Changing a nanobody's contacts with a bacterial Peptidase M23 domain protein

The target is a Peptidase M23 domain-containing protein from Phenylobacterium sp., and the binder is a nanobody; each chain is numbered sequentially from its first residue.

Target sequence: MSSFGPKGTGQRNDGVNIRARSGETVRASAAGDVVYAGDQVPGFGNLVLIKHADGWVTAYGHLARIDVKMQDKITQGQQIGQAGATGEVGEPQLHFEVRFAPTPQDRARPIDPMLVLPQ

Starting nanobody sequence: QVQLVESGGGLVQSGDSLRLSCTASGRALRSLDVGWYRQAPGKRRELVADIELGGSTIYADSVKGRFTISRDNTKDTVYLQMNSLKPEDTAVYYCNAFSFSSGADYWGKGTQVTVSS

A model of the two together, with the target as the first chain:
């Protein structure tokens, strides 16, 4: 598991990297709307972004397969894809981010997911 | 690592239209959230319009219905179409990009828009 923050190479990890088996089911952490599903963000591979209530956004990167489309409405725990090694990682894993926008006009900024993950 | 160049500003009369352009280099625009901010003399910089990675748009209340943000990823360019300009729109307009992957903001140098009554 790779932690949030600086990597020591001048780069940052804006989330956590969770070891996974390739093809392992990835599920939405909460209900929301899919606002991005694609592979155009460098370093993330296959990526899903879900916008939740009250300015929250979650990101699910390095997926082997995306099972949702932009504008889909998502329920908590719904399958959104499968874990993989896309986006220049060496081993199967999930890159997970939590972001928060205090107002609708703010950009959602990453926070340490470990501050909000269940024990 | 991202450079932003604004263009299209100038002096116009009330009621006129202008189109601002912001061209990105260093990173593909499709990987960025991009927006326009403005700052009038003696005021704080404020959001004008934003276009997110997936295409969602946000507008300040003061410009809704008059301004339209759009993106052309093939040209790495974001546009702000400004219609029905008012003297109150006079400001320096800044292009801003936010890198989802690095968490960093990038700013252009700005372009002056002046609307005479």
């Amino acid at each position: 598991m790779s932690s949030f923050g600086p990597k020591g190479t001048g780069q940052r990890n804006d989330g956590v990297n969770i070891r996974a088996r390739s093809g392992e089911t990835v599920r939405a952490s909460a209900a929301g709307d899919v606002v991005y599903a694609g592979d155009q963000v460098p370093g993330f591979g296959n990526l899903v972004l879900i916008k939740h209530a009250d300015g929250w956004v979650t990101a699910y990167g390095h997926l082997a397969r995306i099972d949702v489309k932009m504008q889909d409405k998502i329920t908590q725990g719904q399958q959104i894809g499968q874990a993989g090694a896309t986006g220049e990682v060496g081993e199967p894993q999930l890159h997970f981010e939590v972001r928060f926008a205090p107002t609708p006009q703010d950009r959602a900024r990453p926070i340490d997911p470990m501050l909000v993950l269940p024990q | 690592q991202v450079q932003l160049v604004e263009s299209g500003g100038g002096l116009v009369q009330s009621g006129d239209s202008l189109r601002l352009s912001c061209t990105a280099s260093g990173r593909a625009l499709r990987s960025l959230d991009v927006g326009w901010y403005r700052q009038a003399p003696g005021k704080r910089r404020e959001l004008v319009a934003d276009i997110e990675l997936g295409g969602s748009t946000i507008y300040a209340d003061s410009v809704k219905g008059r301004f339209t943000i759009s993106r052309d990823n093939t040209k790495d360019t974001v546009y702000l179409q400004m219609n029905s300009l008012k003297p109150e729109d006079t400001a320096v307009y800044y292009c801003n990009a936010f890198s989802f992957s690095s968490g960093a903001d990038y700013w252009g140098k700005g372009t002056q828009v002046t609307v005479s009554s």

Whether a change strengthened, weakened or preserved binding was judged by computation, and the structures are likewise computed models, not measurements.

The first variant carried Phe98Trp, a swap of one aromatic residue for a larger one in CDR3 of the binder. It was favored by the calculation over the starting sequence. Phe98 had packed against the target's Arg107 and Arg109, whereas Trp98 packed against Arg107 alone. Elsewhere, the binder's Phe100 lost its contact with the target's Ala59, and the binder's Asp105 lost its salt bridge with Arg109. The contact list therefore doesn't explain the gain, though a larger aromatic surface against Arg107 may have contributed. Trp98 was carried forward into the parent sequence.

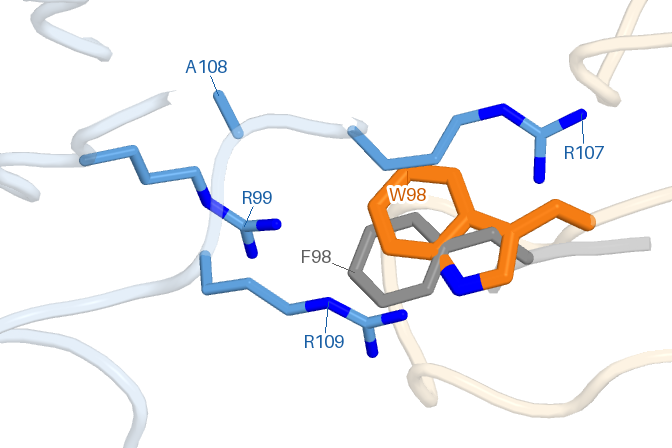
Close-up of Phe98Trp with target residues Arg99, Arg107, Ala108 and Arg109; the old side chain is gray, the new one orange and the target's residues blue. Each close-up shows one of several predicted models, with close polar atoms joined by dashes; the text goes by what most predictions agree on, which may be fewer bonds.

Arg30Gln replaced a charged CDR1 residue with a shorter, neutral one. Predicted binding was essentially unchanged, so Arg30 was kept. Arg30 had both hydrogen-bonded to and packed against the target's Gln40; Gln30 kept the hydrogen bond but not the packing. Since its partner is uncharged, a neutral polar side chain could plausibly stand in for arginine here.

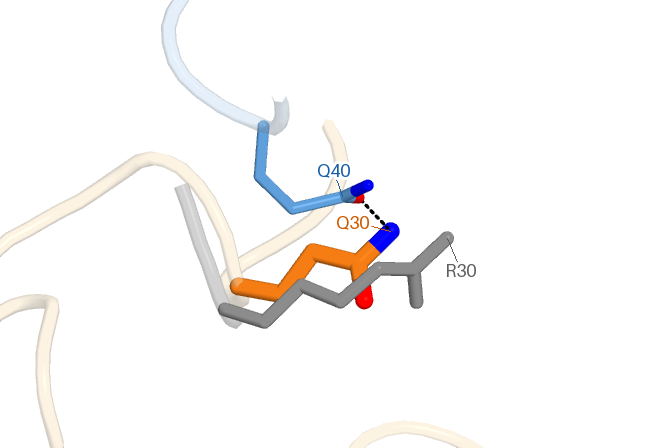
Close-up of Arg30Gln and target residue Gln40.

Gly54Asp put an acidic side chain in CDR2, where glycine has none. This variant scored far below the parent sequence and was dropped. Gly54 had made only light contact with the target's Val35, Tyr36 and Met70, and the model could not place Asp54 reliably. A likely reason is that there was little room for a side chain beside these residues, and a charged one would gain little from Val35 and Met70.

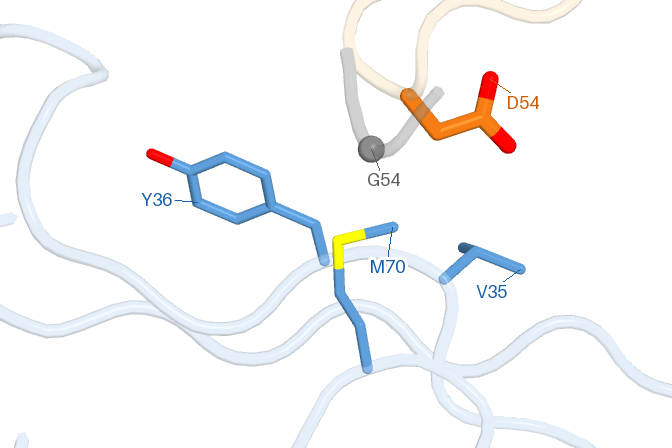
Close-up of Gly54Asp with target residues Val35, Tyr36 and Met70.

Asp105Gln, in CDR3, removed a negative charge while keeping a polar side chain. The variant was inferior to the parent sequence by the score, and Asp105 stayed. In the parent model, Asp105 formed a salt bridge with the target's Arg107; Gln105 had no dependable placement. Glutamine is neutral and cannot form a salt bridge, which probably accounts for at least part of the loss.

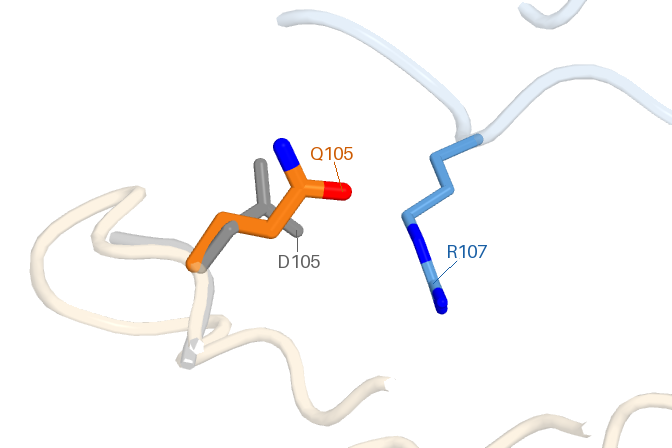
Close-up of Asp105Gln and target residue Arg107.

Asp50Tyr exchanged an acidic CDR2 residue for a large aromatic one. The calculation put it level with the parent sequence, which was retained. Asp50 had made a salt bridge with the target's Arg107. Tyr50 gave that up, but it hydrogen-bonded to the same arginine and packed against it. Those new contacts may have offset the lost charge pairing, which suggests that a negative charge is not the only workable choice at this position.

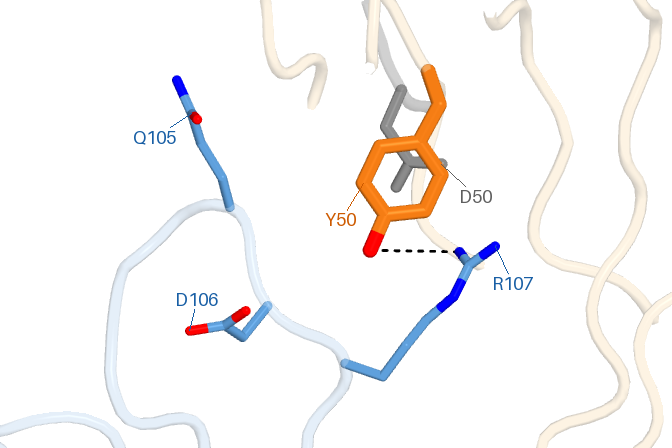
Close-up of Asp50Tyr with target residues Gln105, Asp106 and Arg107.

The next variant combined Asp50Asn in CDR2 with Phe100Val in CDR3. Predicted binding was greatly reduced, and neither change was kept. Asp50 had formed a salt bridge with the target's Arg107. Phe100 had packed against the target's Phe44, Leu49 and Arg99, and its backbone had hydrogen-bonded to Arg99. Neither new residue could be placed with confidence. Losing a charge and losing a large aromatic ring could each have hurt, but the pair cannot say how much either mattered.

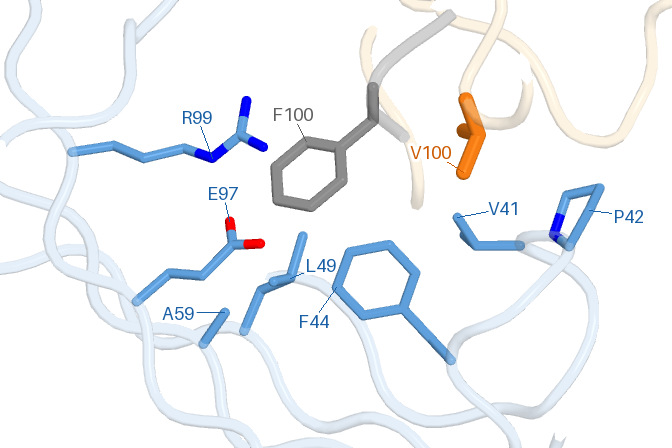
Close-up of Phe100Val, laid onto the earlier design's pose, with target residues Val41, Pro42, Phe44, Leu49, Ala59, Glu97 and Arg99.

Arg27Tyr and Ser31Gly were made together, both in CDR1. The variant was disfavored by the calculation, so Arg27 and Ser31 remained. Arg27 had packed against the target's Pro42, and Tyr27 held no lasting contact with the target. Ser31 had lightly touched the target's Gln40 and Pro42; Gly31 touched only Gln40. The lost contact with Pro42 is a reasonable suspect, but the two changes were not separated.

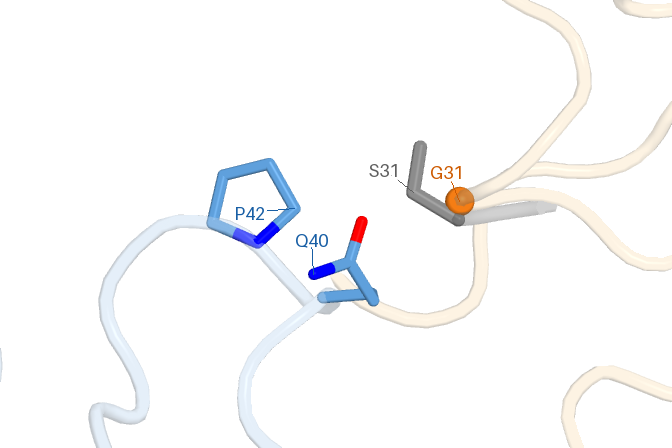
Close-up of Ser31Gly with target residues Gln40 and Pro42.

Asn96Glu and Phe100Trp, both in CDR3, were also tried as a pair. Predicted binding came out about the same, and the parent sequence stood. The contacts, by contrast, grew. Asn96 had hydrogen-bonded to the target's Arg107, while Glu96 formed a salt bridge with it, and the binder's Asp33 gained one too. Trp100 kept Phe100's packing on Phe44, Leu49 and Arg99 and its backbone hydrogen bond to Arg99, then added packing on Val41 and Val57 and a hydrogen bond to Glu97. Why these additions brought no predicted gain is not evident from the contacts, and one change may have masked the other.

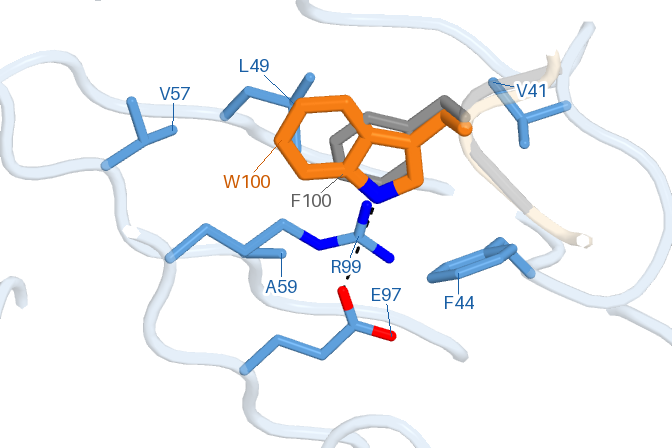
Close-up of Phe100Trp with target residues Val41, Phe44, Leu49, Val57, Ala59, Glu97 and Arg99.

Gly103Asn gave a CDR3 glycine a neutral, polar side chain. The variant was superior to the parent sequence by the score. Gly103 had merely brushed the target's Arg109. Asn103 hydrogen-bonded to the target's Asp14 and Arg99, packed against Pro110, and made a hydrogen bond to Arg109 through its backbone. In the same model, the binder's Asp33 paired with Arg107 and its Asp105 with Arg109. A side chain able to hydrogen-bond to both an acidic and a basic neighbor probably helped. Asn103 joined Trp98 in the parent sequence.

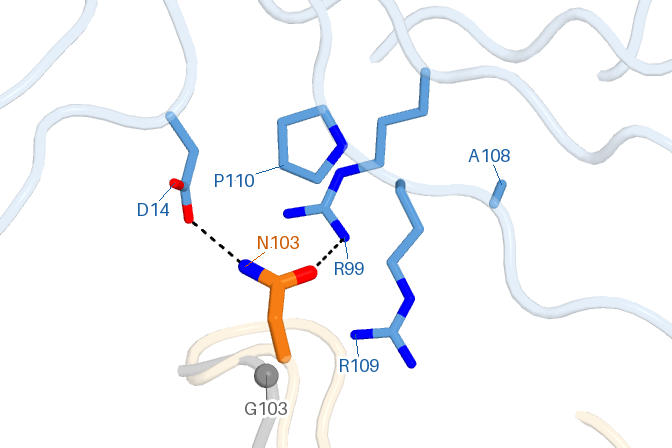
Close-up of Gly103Asn with target residues Asp14, Arg99, Ala108, Arg109 and Pro110.

Asp105Gly stripped the whole side chain from this CDR3 position. It scored far below the parent sequence, so Asp105 was retained. Asp105 had formed a salt bridge with the target's Arg109; Gly105 had no lasting contact with the target at all. Loss of the negative charge fits this result as it fits Asp105Gln, where the acidic group was also removed.

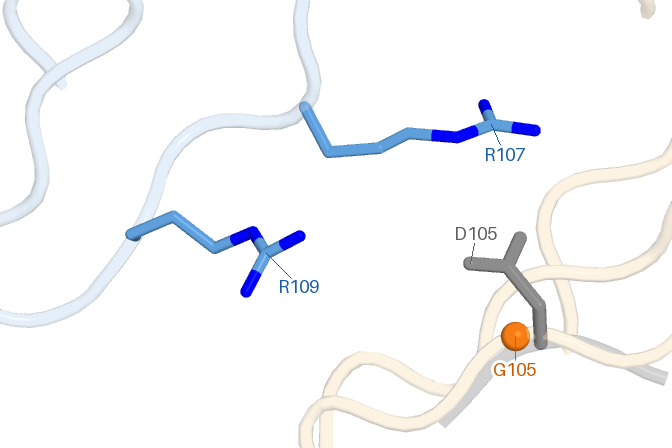
Close-up of Asp105Gly with target residues Arg107 and Arg109.

Gly54Ile placed a bulky hydrophobic side chain in CDR2. The change was strongly disfavored by the calculation, and Gly54 stayed. The glycine had lightly touched the target's Val35, Tyr36 and Met70, whereas Ile54 could not be placed with confidence. Ile54 might have suited hydrophobic neighbors, so its failure alongside that of Asp54 points to size, not just polarity, as the likely problem.

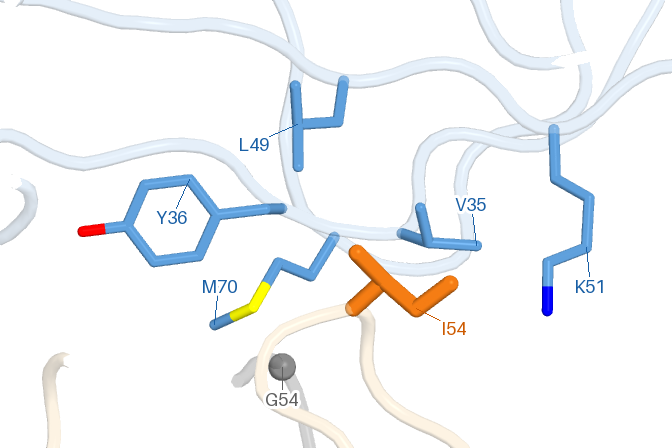
Close-up of Gly54Ile, laid onto the earlier design's pose, with target residues Val35, Tyr36, Leu49, Lys51 and Met70.

Leu53Val shortened a hydrophobic CDR2 side chain. Predicted binding was reduced, and leucine was kept. Leu53 had packed against the target's Tyr36 and Val41, but Val53 reached only Tyr36. Valine is hydrophobic too, so the likeliest cause is its smaller size.

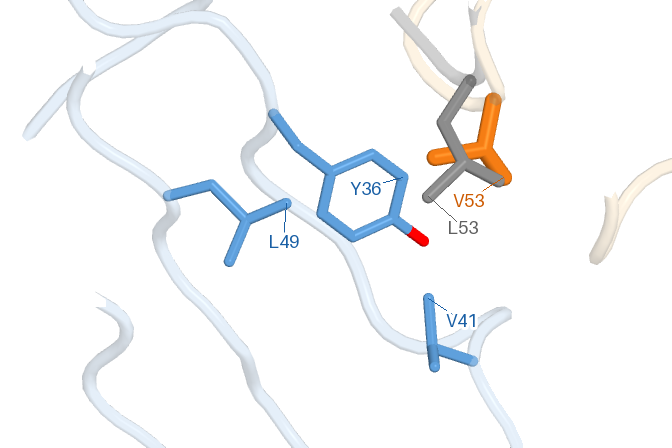
Close-up of Leu53Val with target residues Tyr36, Val41 and Leu49.

Gly54Gln introduced a long, neutral polar side chain in CDR2. It was expected to hurt binding badly and was not kept. Unlike the light touches of Gly54, Gln54 packed against the target's Tyr36, Ala37 and Met70, and its side chain hydrogen-bonded to the backbone of Ala37. Meanwhile, the binder's Leu53 lost its packing on Val41. More contacts at one position did not mean better predicted binding; crowding by the added side chain is a plausible explanation.

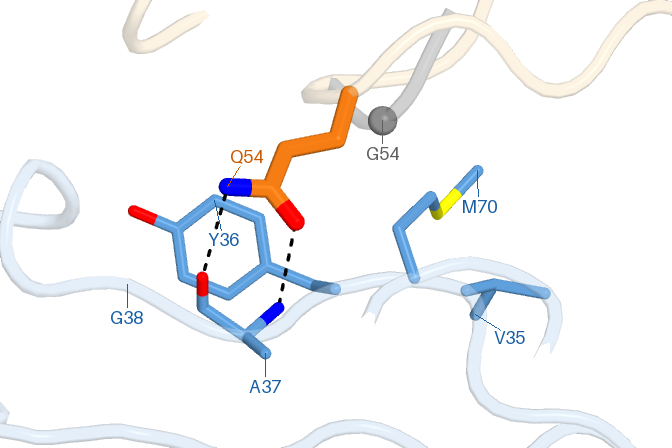
Close-up of Gly54Gln with target residues Val35, Tyr36, Ala37, Gly38 and Met70.

Ile58Met in CDR2 was paired with Asn96Ser in CDR3. The variant scored below the parent sequence, and both original residues remained. Met58 packed against the target's Pro104 and Gln105, which Ile58 had only grazed. Ser96, however, lightly touched the target's Arg107, where Asn96 had hydrogen-bonded to it. That lost hydrogen bond may have outweighed the added packing, though the effects were not tested separately.

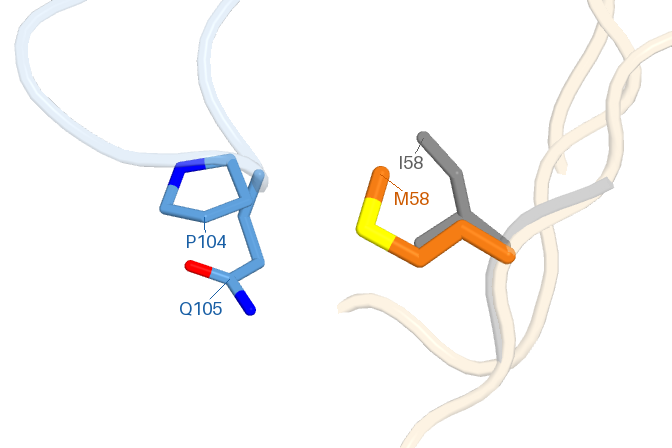
Close-up of Ile58Met with target residues Pro104 and Gln105.

Ser56Asn in CDR2 and Ser99Asp in CDR3 were introduced together. Predicted binding was improved, and both changes entered the parent sequence. Ser56 had no lasting contact with the target, while Asn56 lightly touched Val35, Met70 and Gln71. Neither Ser99 nor Asp99 held a stable contact. These slight differences do not explain the gain, and it cannot be assigned to either change.

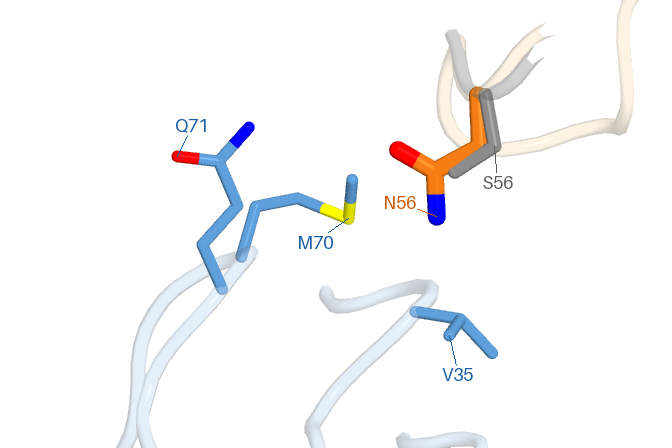
Close-up of Ser56Asn with target residues Val35, Met70 and Gln71.

Leu53Glu replaced a hydrophobic CDR2 side chain with an acidic one. The calculation rated it far below the parent sequence, so Leu53 stayed. Leu53 had packed against the target's Tyr36 and Val41, and Glu53 had no reliable placement. A charged group is a poor substitute for a hydrophobic one beside Val41, which probably explains much of the drop.

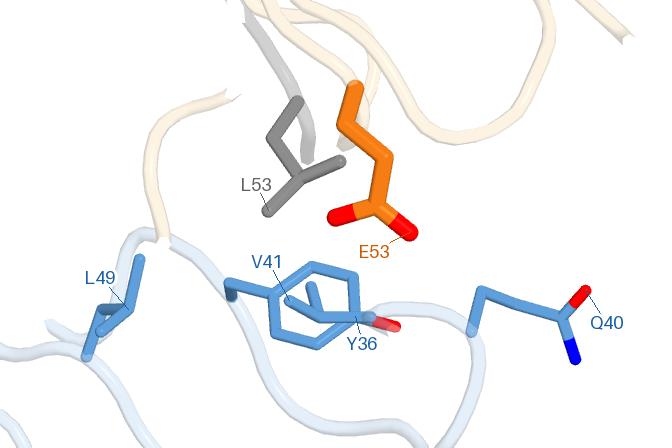
Close-up of Leu53Glu, laid onto the earlier design's pose, with target residues Tyr36, Gln40, Val41 and Leu49.

Ser31Asn enlarged a polar CDR1 side chain. This variant was inferior by the score, and serine was retained. Both Ser31 and Asn31 packed against the target's Gln40, but two neighboring binder residues lost packing: Arg27 on Pro42 and Arg30 on Gln40. The larger side chain may have disturbed its neighbors.

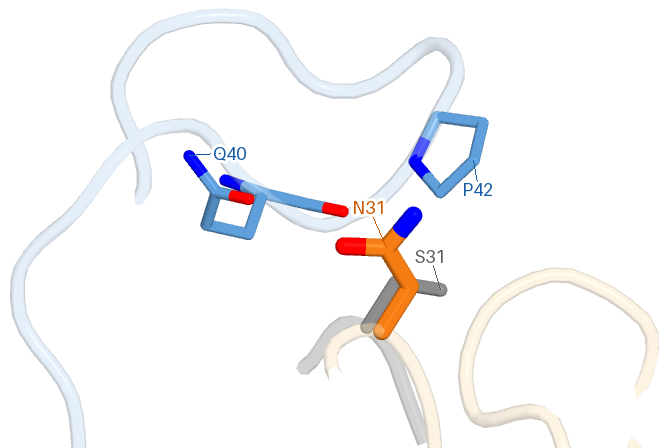
Close-up of Ser31Asn with target residues Gln40 and Pro42.

Arg30Val in CDR1 was combined with Asn96Lys in CDR3. Predicted binding was greatly reduced, and the parent sequence was left as it was. Val30 still packed against the target's Gln40 but lost Arg30's hydrogen bond. Lys96 replaced a hydrogen bond to the target's Arg107 with a like charge close by, and the binder's Leu47 lost its packing on Gln105. Repulsion between lysine and arginine is a likely contributor, although the pair does not isolate it.

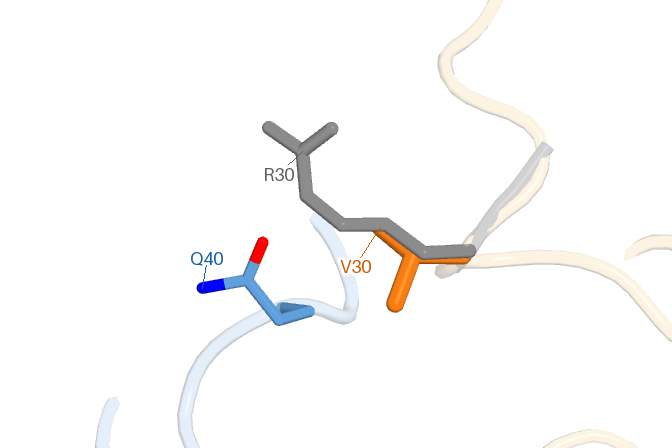
Close-up of Arg30Val and target residue Gln40.

Asn103Asp exchanged a neutral CDR3 side chain for an acidic one of similar size. It was strongly disfavored by the calculation, so Asn103 remained. Asp103 formed a salt bridge with the target's Arg109 and kept the packing on Pro110, but the hydrogen bonds to Asp14 and Arg99 disappeared, as did the backbone hydrogen bond to Arg109. Repulsion between Asp103 and the target's own Asp14 may have made this a poor trade.

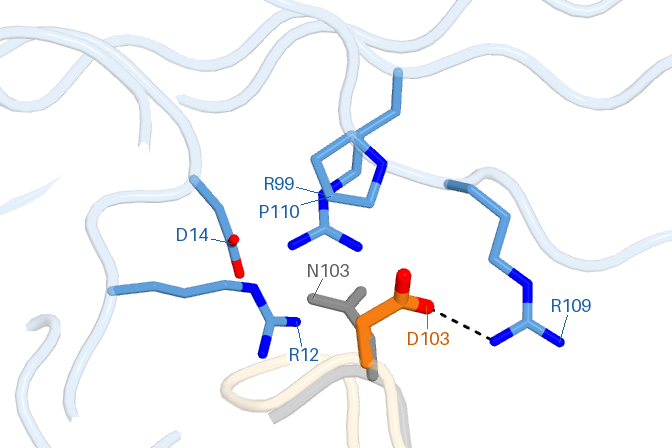
Close-up of Asn103Asp with target residues Arg12, Asp14, Arg99, Arg109 and Pro110.

The best-scoring design overall therefore carried Phe98Trp, Gly103Asn, Ser56Asn and Ser99Asp, and its predicted binding was far better than that of the starting sequence.

Final nanobody sequence: QVQLVESGGGLVQSGDSLRLSCTASGRALRSLDVGWYRQAPGKRRELVADIELGGNTIYADSVKGRFTISRDNTKDTVYLQMNSLKPEDTAVYYCNAWDFSSNADYWGKGTQVTVSS

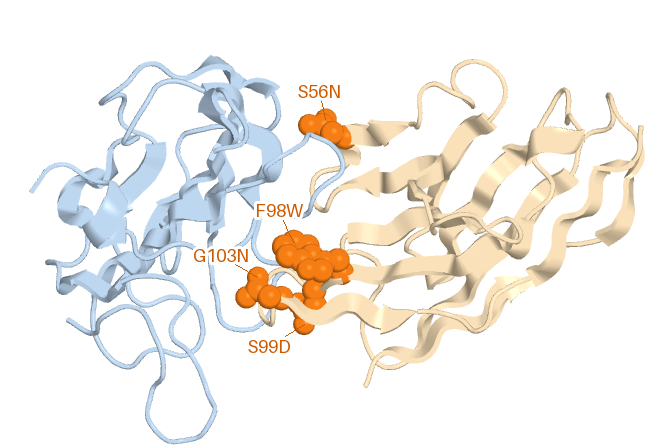
The whole final complex, with the target in pale blue, the binder in pale orange and the side chains that differ from the start shown as orange spheres.

For this target, the predictions favor a binder that answers a cluster of arginines with acidic and polar side chains. Asp105 is the clearest case: both neutral replacements were disfavored, so a negative charge appears valuable near Arg107 and Arg109. Position 50 looks more flexible, since tyrosine matched aspartate. At position 96, a side chain that can hydrogen-bond or pair with Arg107 seems sensible and a positive one risky, but every change there was tested alongside another. Trp98, a large aromatic against Arg107, was favored over phenylalanine.

Negative charge is not welcome everywhere in this region. At position 103, next to both Asp14 and the arginines, neutral asparagine was favored over both glycine and aspartate.

The predictions also favor hydrophobic side chains where the target offers Tyr36, Val41, Phe44 and Leu49. Leucine was the best residue tried at position 53, where a shorter side chain hurt and a charged one hurt more. Position 100 probably needs a large aromatic, though both of its changes were paired with others. Position 54 is best left as glycine: acidic, hydrophobic and neutral polar side chains all scored far lower, even when one gained contacts.

In CDR1, serine at position 31 was favored over asparagine, while position 30 tolerated glutamine in its place opposite Gln40. Asn56 and Asp99 are worth keeping as a pair, with the source of their predicted benefit still open. Across the whole interface, added contacts were an unreliable guide: the predictions favor side chains that match their neighbors in charge and size without disturbing the contacts around them.